The surface this antibody Fv covers on glycerol-3-phosphate cytidylyltransferase is made of short helices and neighboring loops, where aromatic and aliphatic side chains lie among charged ones.

Target: MKKVITYGTFDLLHKGHVRLLKRAKALGDHLTVCLSSDEFNAEKGKKAYTSYEDRKYILEAIKYVDEVIPETNWDQKIHDVQDRDIDVFVMGDDWKGKFDFLKDYCEVVYLPRTEGISTTKIKEDLGLTDTEDWKA

Starting design: VH: EVQLVESGGGLVQPGGSLRLSCAASGFTYKAYFIHWVRQAPGKGLEWVAVVSSLGDATNYADSVKGRFTISADTSKNTAYLQMNSLRAEDTAVYYCSRGSEERVLNFEYWGQGTLVTVSS VL: DIQMTQSPSSLSASVGDRVTITCRASQDIYNLLAWYQQKPGKAPKLLIYSANKLQSGVPSRFSGSRSGTDFTLTISSLQPEDFATYYCQQLDYSSLRATFGQGTKVEIK

Predicted starting complex, target first:
């Protein structure tokens, strides 16, 4: 079984996210998505529009996603890759080269983005420039 | 018990070479990074280089790039810093450092340091 | 690359004083900042990691905070064993390159 892992916030899920997940799954047999927790995002100075629980619920409904686990700290990628026997680490190519420190442990792949679609652009199109202005 | 021990320091003339060793013991987790950090007499800390446990990922400070080579030998639990074309400004105590199993990215464990003196 | 500007370079204080040391990063480094204590002739000792998390075995009088690219180490009530030099250190997650601040020497007044 070829195990694939990817990381992200996956906020305001859109076609670009789903396409990335489909292509990541196609690199192996089992896709784990490691999803940034609200606490870890806050520690980093980031705030997702939707909660961790909502983002997980939506991701688990995507047919390409076999497992969702939380990302809670900076050290976790190394532990996940090593302890879960990950064969392929995948990120969007915005990150090209930036996870090459994982090459000891697995294949590192960077996939191209879907043009014209991003969470940032969606927020801009809706007039949402700061997640603090959004109330659930 | 967890321990890092540096060795290989000494007196060398400008343009010379030295190889430093960082021997690790008491660690059980396979995935780690070894960093070299130096401190010139009376000065602050300067990061020098990093290597991953199997040696596939490395990086260097700009001040040493092209002159120093970091490597790892997992069979001996040892990292090396090969220092070529040494200059007076490379004179420092050289420390190696690494993280714990839980906090692999931290500089939690440090060796005692080994002195490198570059002088005519 | 990333510069860390640490201030002050030295300070004098008395036992019991509240001491504050500041580091500013030249760009966003998230919370990937650590604080170290170093006494003469010794290797550095990790105090704070991830900007505000206390390393095991470090007294609770030490704390860290972050506001954007400004980071602060606070010693709430200085003790005799706290006279030392303190360094901040950032980690560039993408490359695992690191940078230390210039250091702050804390001396007895």

Residues are numbered sequentially along each chain. Binder residues carry VH or VL, and all others belong to the target. Every structure and binding outcome here is computed, and none has been measured.

Initially, VL lies against Trp74 and the Glu43–Lys44 region. VH covers the helix bearing Asp75, Ile78 and His79, along with the stretch from Phe101 to Tyr105. This is the first working design, the best so far, on which each variant is built and against which it is judged.

Adding VL Y30K/L96Y should make binding much weaker. VL Tyr30, in CDR-L1, packs against Lys44 and Trp74, while VL Leu96, in CDR-L3, rests on Phe101. The variant yields no reliable model of the complex. Lysine might be repelled by Lys44, or tyrosine might crowd Phe101, but neither can be singled out.

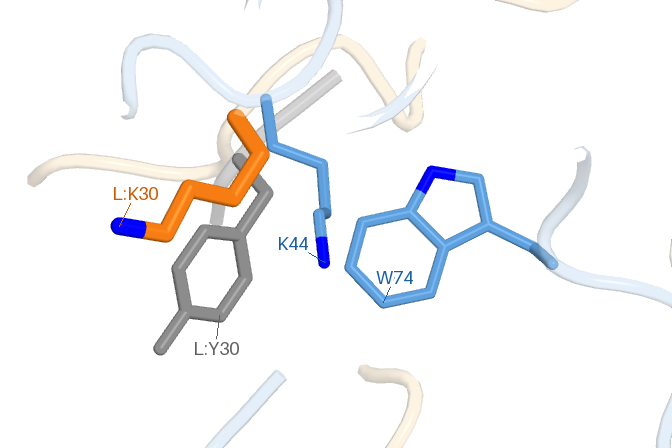
VL Y30K near Lys44 and Trp74, with the old side chain gray, the new one orange and target residues blue. Dashes in these pictures mark polar contacts in a single prediction; some don't hold up in repeat predictions, and the text doesn't count them.

Variant VL Y30D/L32F is predicted to lower affinity sharply. Both original CDR-L1 residues touch Trp74, and again the binder cannot be placed with confidence. An acid might seem a good partner for Lys44, but aspartate offers little packing surface. Both pairs that remove VL Tyr30 fare badly, which suggests its ring matters without isolating it.

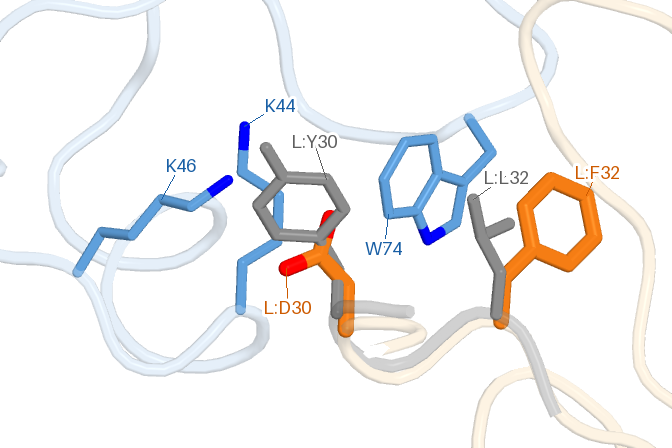
VL Y30D/L32F with Lys44, Lys46 and Trp74.

The VL Y93I variant is modelled as a weaker binder than the working design. This CDR-L3 tyrosine packs against Trp74, Lys77, Phe99 and Phe101, and hydrogen-bonds to Lys77 and the Trp74 backbone. Isoleucine keeps only the Trp74 packing, and a new salt bridge from VH Arg103 to Asp75 does not compensate. The site appears to need tyrosine's reach and polar tip.

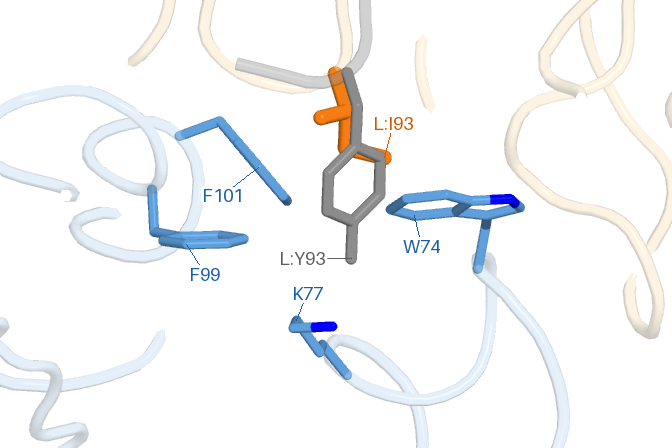
VL Y93I with Trp74, Lys77, Phe99 and Phe101.

If VH L54K is tested, it should come out ahead of the working design. The CDR-H2 leucine packs on Asp104 and bonds to it through the main chain. Lysine preserves both interactions and adds a hydrogen bond to the Asp104 backbone, while VL Tyr30 picks up Lys46. A flexible, positive side chain plausibly suits this acidic spot, although no salt bridge appears. L54K joins the working design.

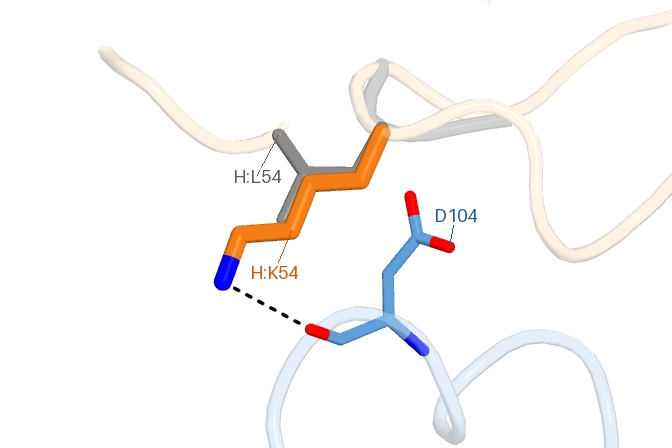
VH L54K beside Asp104.

As a variant of the working design, VH L105M with VL N31G is expected to bind far more weakly. VH Leu105, in CDR-H3, packs against Trp74, Asp75 and Ile78, whereas methionine retains only the Asp75 contacts. Glycine in CDR-L1 gives up asparagine's hydrogen bond to Trp74 and hardly reaches Glu43. Both changes loosen the hold on Trp74, so either could be responsible.

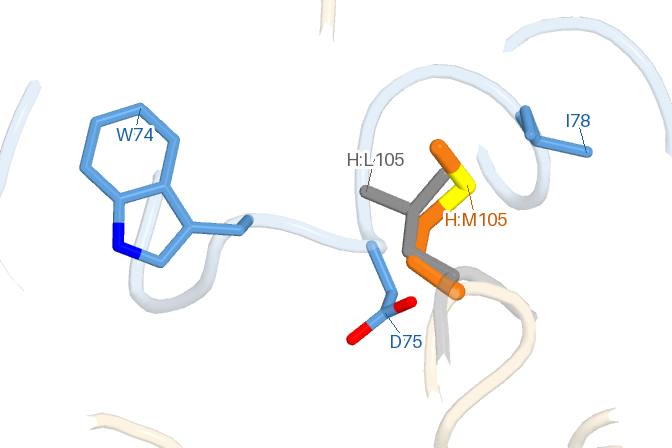
VH L105M with Trp74, Asp75 and Ile78.

Adding VH F33Y/D56K should make binding tighter. In CDR-H1, tyrosine keeps phenylalanine's packing on Ile78 and Phe101 and adds a hydrogen bond to the Phe101 backbone. In CDR-H2, lysine removes a negative charge close to Asp104, keeps the main-chain bond to it and also packs on Lys103. Either the new bond or the relieved repulsion could explain the gain, and both changes are carried forward.

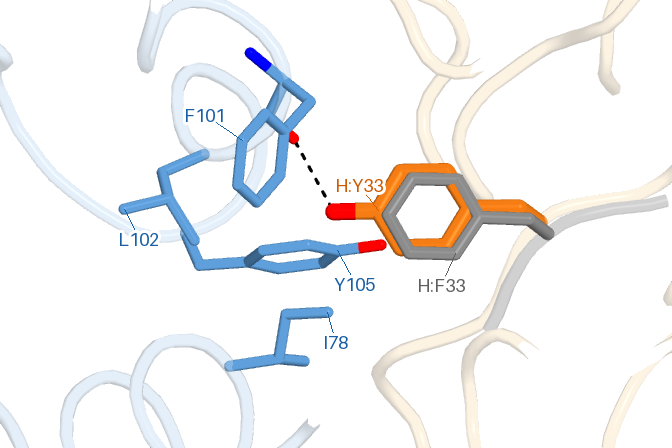
VH F33Y with Ile78, Phe101, Leu102 and Tyr105.

Variant VH A57Y is predicted to enhance affinity. The CDR-H2 alanine touches only Phe101, while tyrosine extends across Asp100 as well. Nearby hydrogen bonds rearrange, and VH Tyr33 gains packing on Tyr105. The broad ring probably helps by covering surface that a methyl group leaves exposed. A57Y enters the working design.

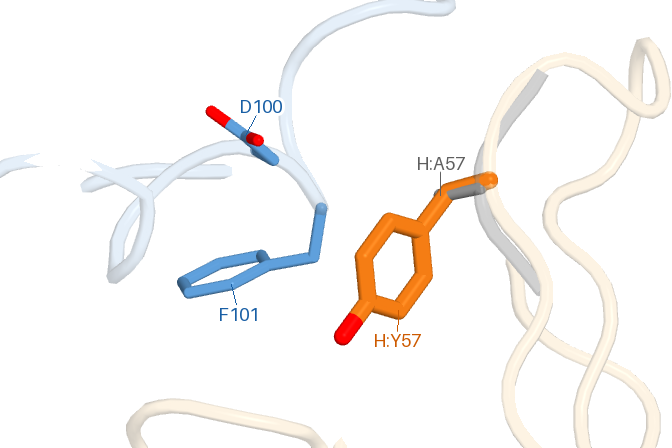
VH A57Y against Asp100 and Phe101.

The VH G55T variant is computed to be a weaker binder than the working design. Both glycine and threonine merely graze Asp104, so direct contacts explain little, though VH Tyr33 loses its packing on Tyr105. Glycine may allow a CDR-H2 backbone shape that branched threonine adopts less easily. The glycine stays.

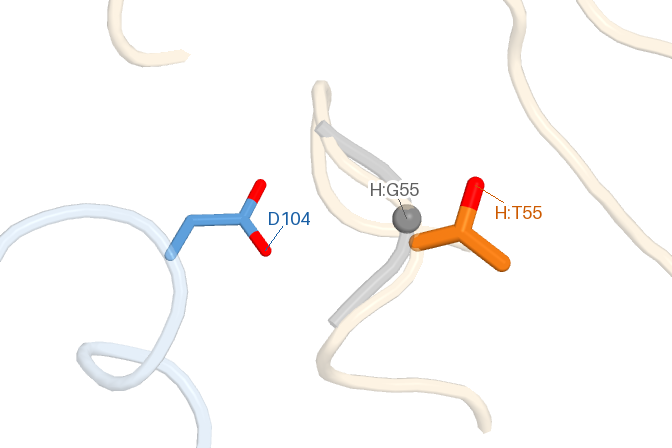
VH G55T near Asp104.

If VL K53N is tested, it should come out about level with the working design. The CDR-L2 lysine forms a salt bridge with Glu43, and asparagine makes no lasting contact with the target. Ion pairs at an interface's edge compete with water, which may be why this one seems dispensable. With nothing gained, the lysine is retained.

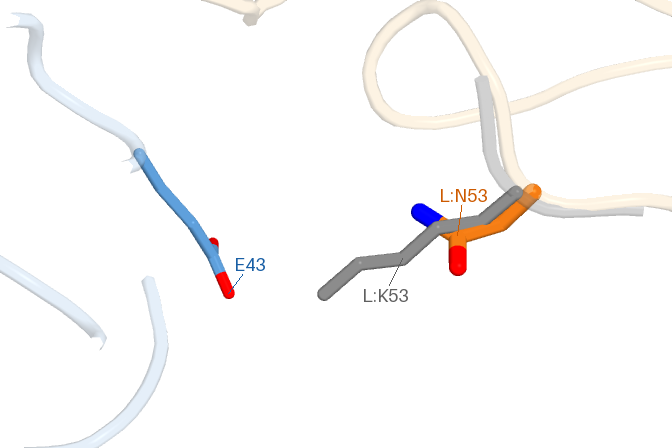
VL K53N near Glu43.

As a variant of the working design, VH S53H/R103P is predicted to bind much more weakly. Histidine in CDR-H2 keeps the main-chain bond to Asp104 but loses serine's side-chain bond. Proline in CDR-H3 removes arginine's salt bridge to Asp75 and may distort the loop, since VH Leu105 also loses Trp74. The cost cannot be divided between the two changes.

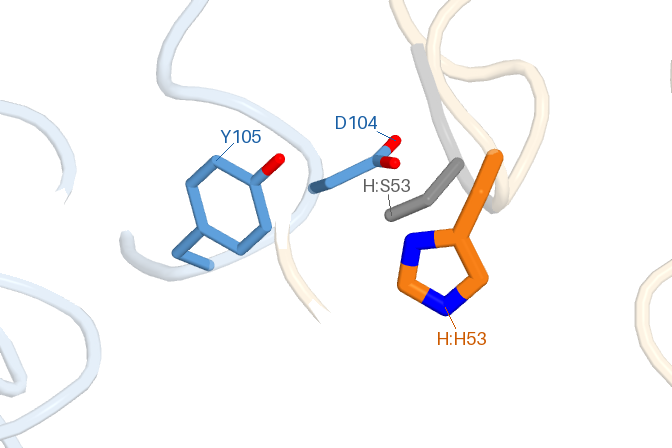
VH S53H with Asp104 and Tyr105.

Adding VH Y33F/Y57S should make binding weaker. Phenylalanine still packs on Ile78 and Phe101 but loses the Tyr105 contact and the bond to the Phe101 backbone. Serine touches Phe101 without reaching Asp100. The result fits the earlier gains with tyrosine at these positions, though it does not separate their contributions.

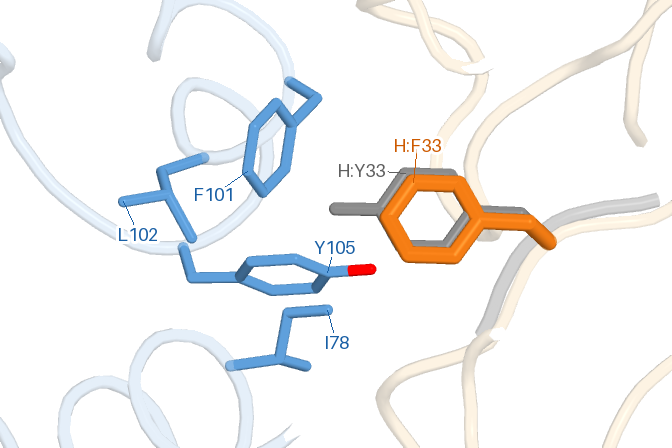
VH Y33F with Ile78, Phe101, Leu102 and Tyr105.

The variant combining VH S52N and VL S94N is predicted to lower affinity. The CDR-H2 asparagine keeps serine's contacts with Asp104 and adds bonding and packing to Tyr105. The CDR-L3 asparagine still packs on Lys98 and now bonds to its backbone. However, VH Ser53 loses its bonds to Asp104, and VH Tyr33 loses Tyr105. The new interactions may come at the expense of better ones.

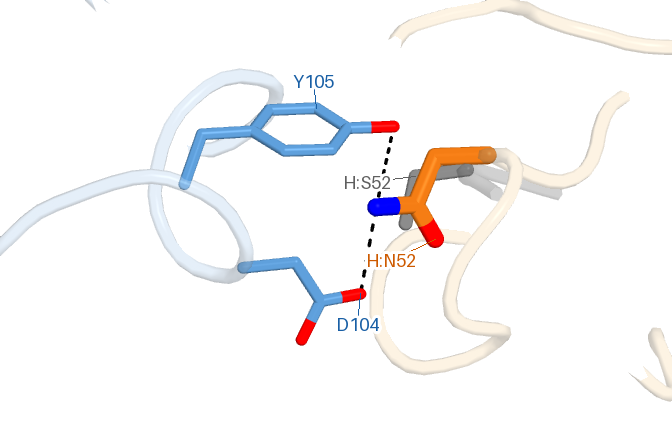
VH S52N with Asp104 and Tyr105.

The VL L32Y variant is modelled as a weaker binder than the working design. Tyrosine packs on Trp74 as leucine does, but VH Leu105 loses its own Trp74 contact and VL Tyr93 loses its bond to Lys77. The ring probably crowds an already well-filled site. The earlier phenylalanine here may have done likewise.

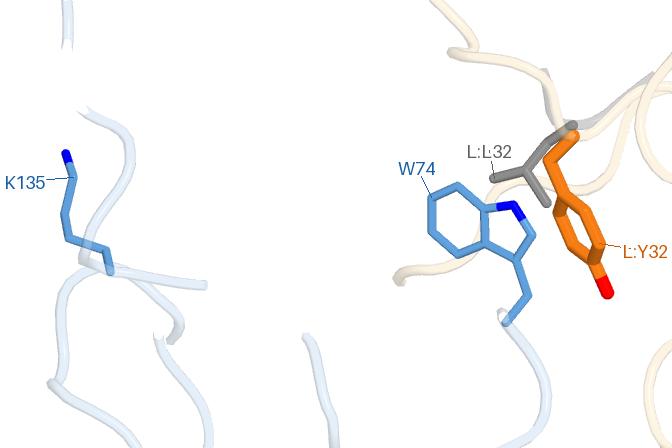
VL L32Y with Trp74 and Lys135.

If VH K56V is tested, it should come out roughly even with the working design. Valine reproduces lysine's packing on Lys103 and Asp104 and its main-chain bond to Asp104. Positive charge therefore seems unnecessary here, and any earlier benefit of D56K more likely came from removing the acid. The working design keeps lysine.

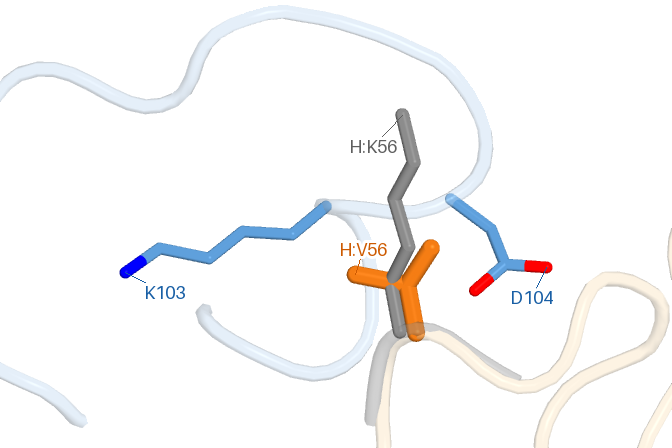
VH K56V with Lys103 and Asp104.

As a variant of the working design, VH K30V/L105E is expected to be a far weaker binder. In CDR-H1, both lysine and valine only brush Gln82 and Tyr105. Glutamate in CDR-H3 loses leucine's packing on Trp74 and Ile78 and its main-chain bond to Asp75, and puts a negative charge beside that aspartate. VH Tyr29 also loses contacts with His79, Gln82 and Asp83. L105E is the likelier cause, though it is not tested alone.

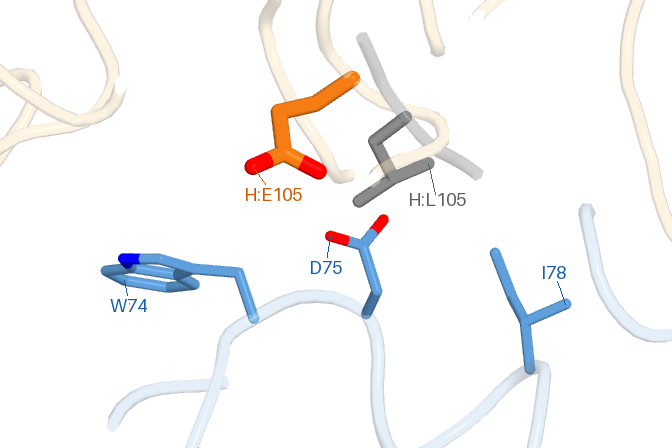
VH L105E with Trp74, Asp75 and Ile78.

The best design overall carries VH F33Y/L54K/D56K/A57Y with VL unchanged. It is predicted to bind far better than the starting design, and its interface is modelled with confidence.

Final design: VH: EVQLVESGGGLVQPGGSLRLSCAASGFTYKAYYIHWVRQAPGKGLEWVAVVSSKGKYTNYADSVKGRFTISADTSKNTAYLQMNSLRAEDTAVYYCSRGSEERVLNFEYWGQGTLVTVSS VL: DIQMTQSPSSLSASVGDRVTITCRASQDIYNLLAWYQQKPGKAPKLLIYSANKLQSGVPSRFSGSRSGTDFTLTISSLQPEDFATYYCQQLDYSSLRATFGQGTKVEIK

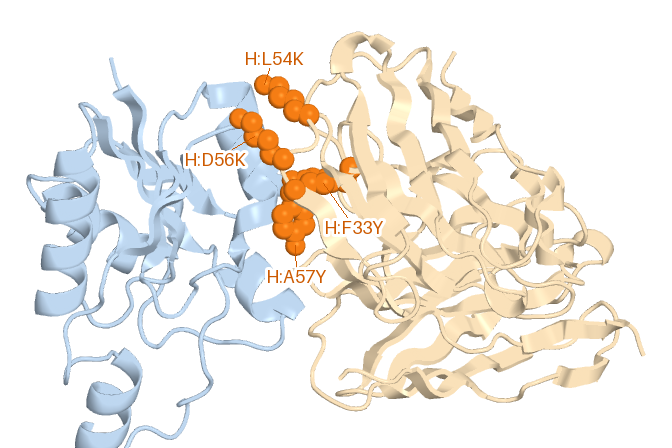
The whole final complex, with the target pale blue, the binder pale orange and the side chains that differ from the start as orange spheres.

The predictions favor a binder that surrounds Trp74, Ile78 and Phe101 with well-fitted nonpolar surface. At Trp74, they favor tyrosine at VL 93, which also supplies hydrogen bonds, and leucine over an aromatic ring at VL 32. Paired changes suggest keeping VL Tyr30, VL Asn31 and VH Leu105 as well. At Phe101, they favor tyrosine at VH 57 for coverage and probably at VH 33 for its backbone hydrogen bond. VH Tyr29 holds the His79–Asp83 edge in the final model, but is never varied.

Around Asp104, the predictions favor lysine at VH 54, glycine at VH 55 and, less certainly, small serines at VH 52 and 53. VH 56 accepts lysine or valine, and the salt bridge to Glu43 appears optional. The changes to avoid are those that put acids beside Asp75 or Asp104, strip packing from Trp74, or add bulk that displaces a neighbor's contacts.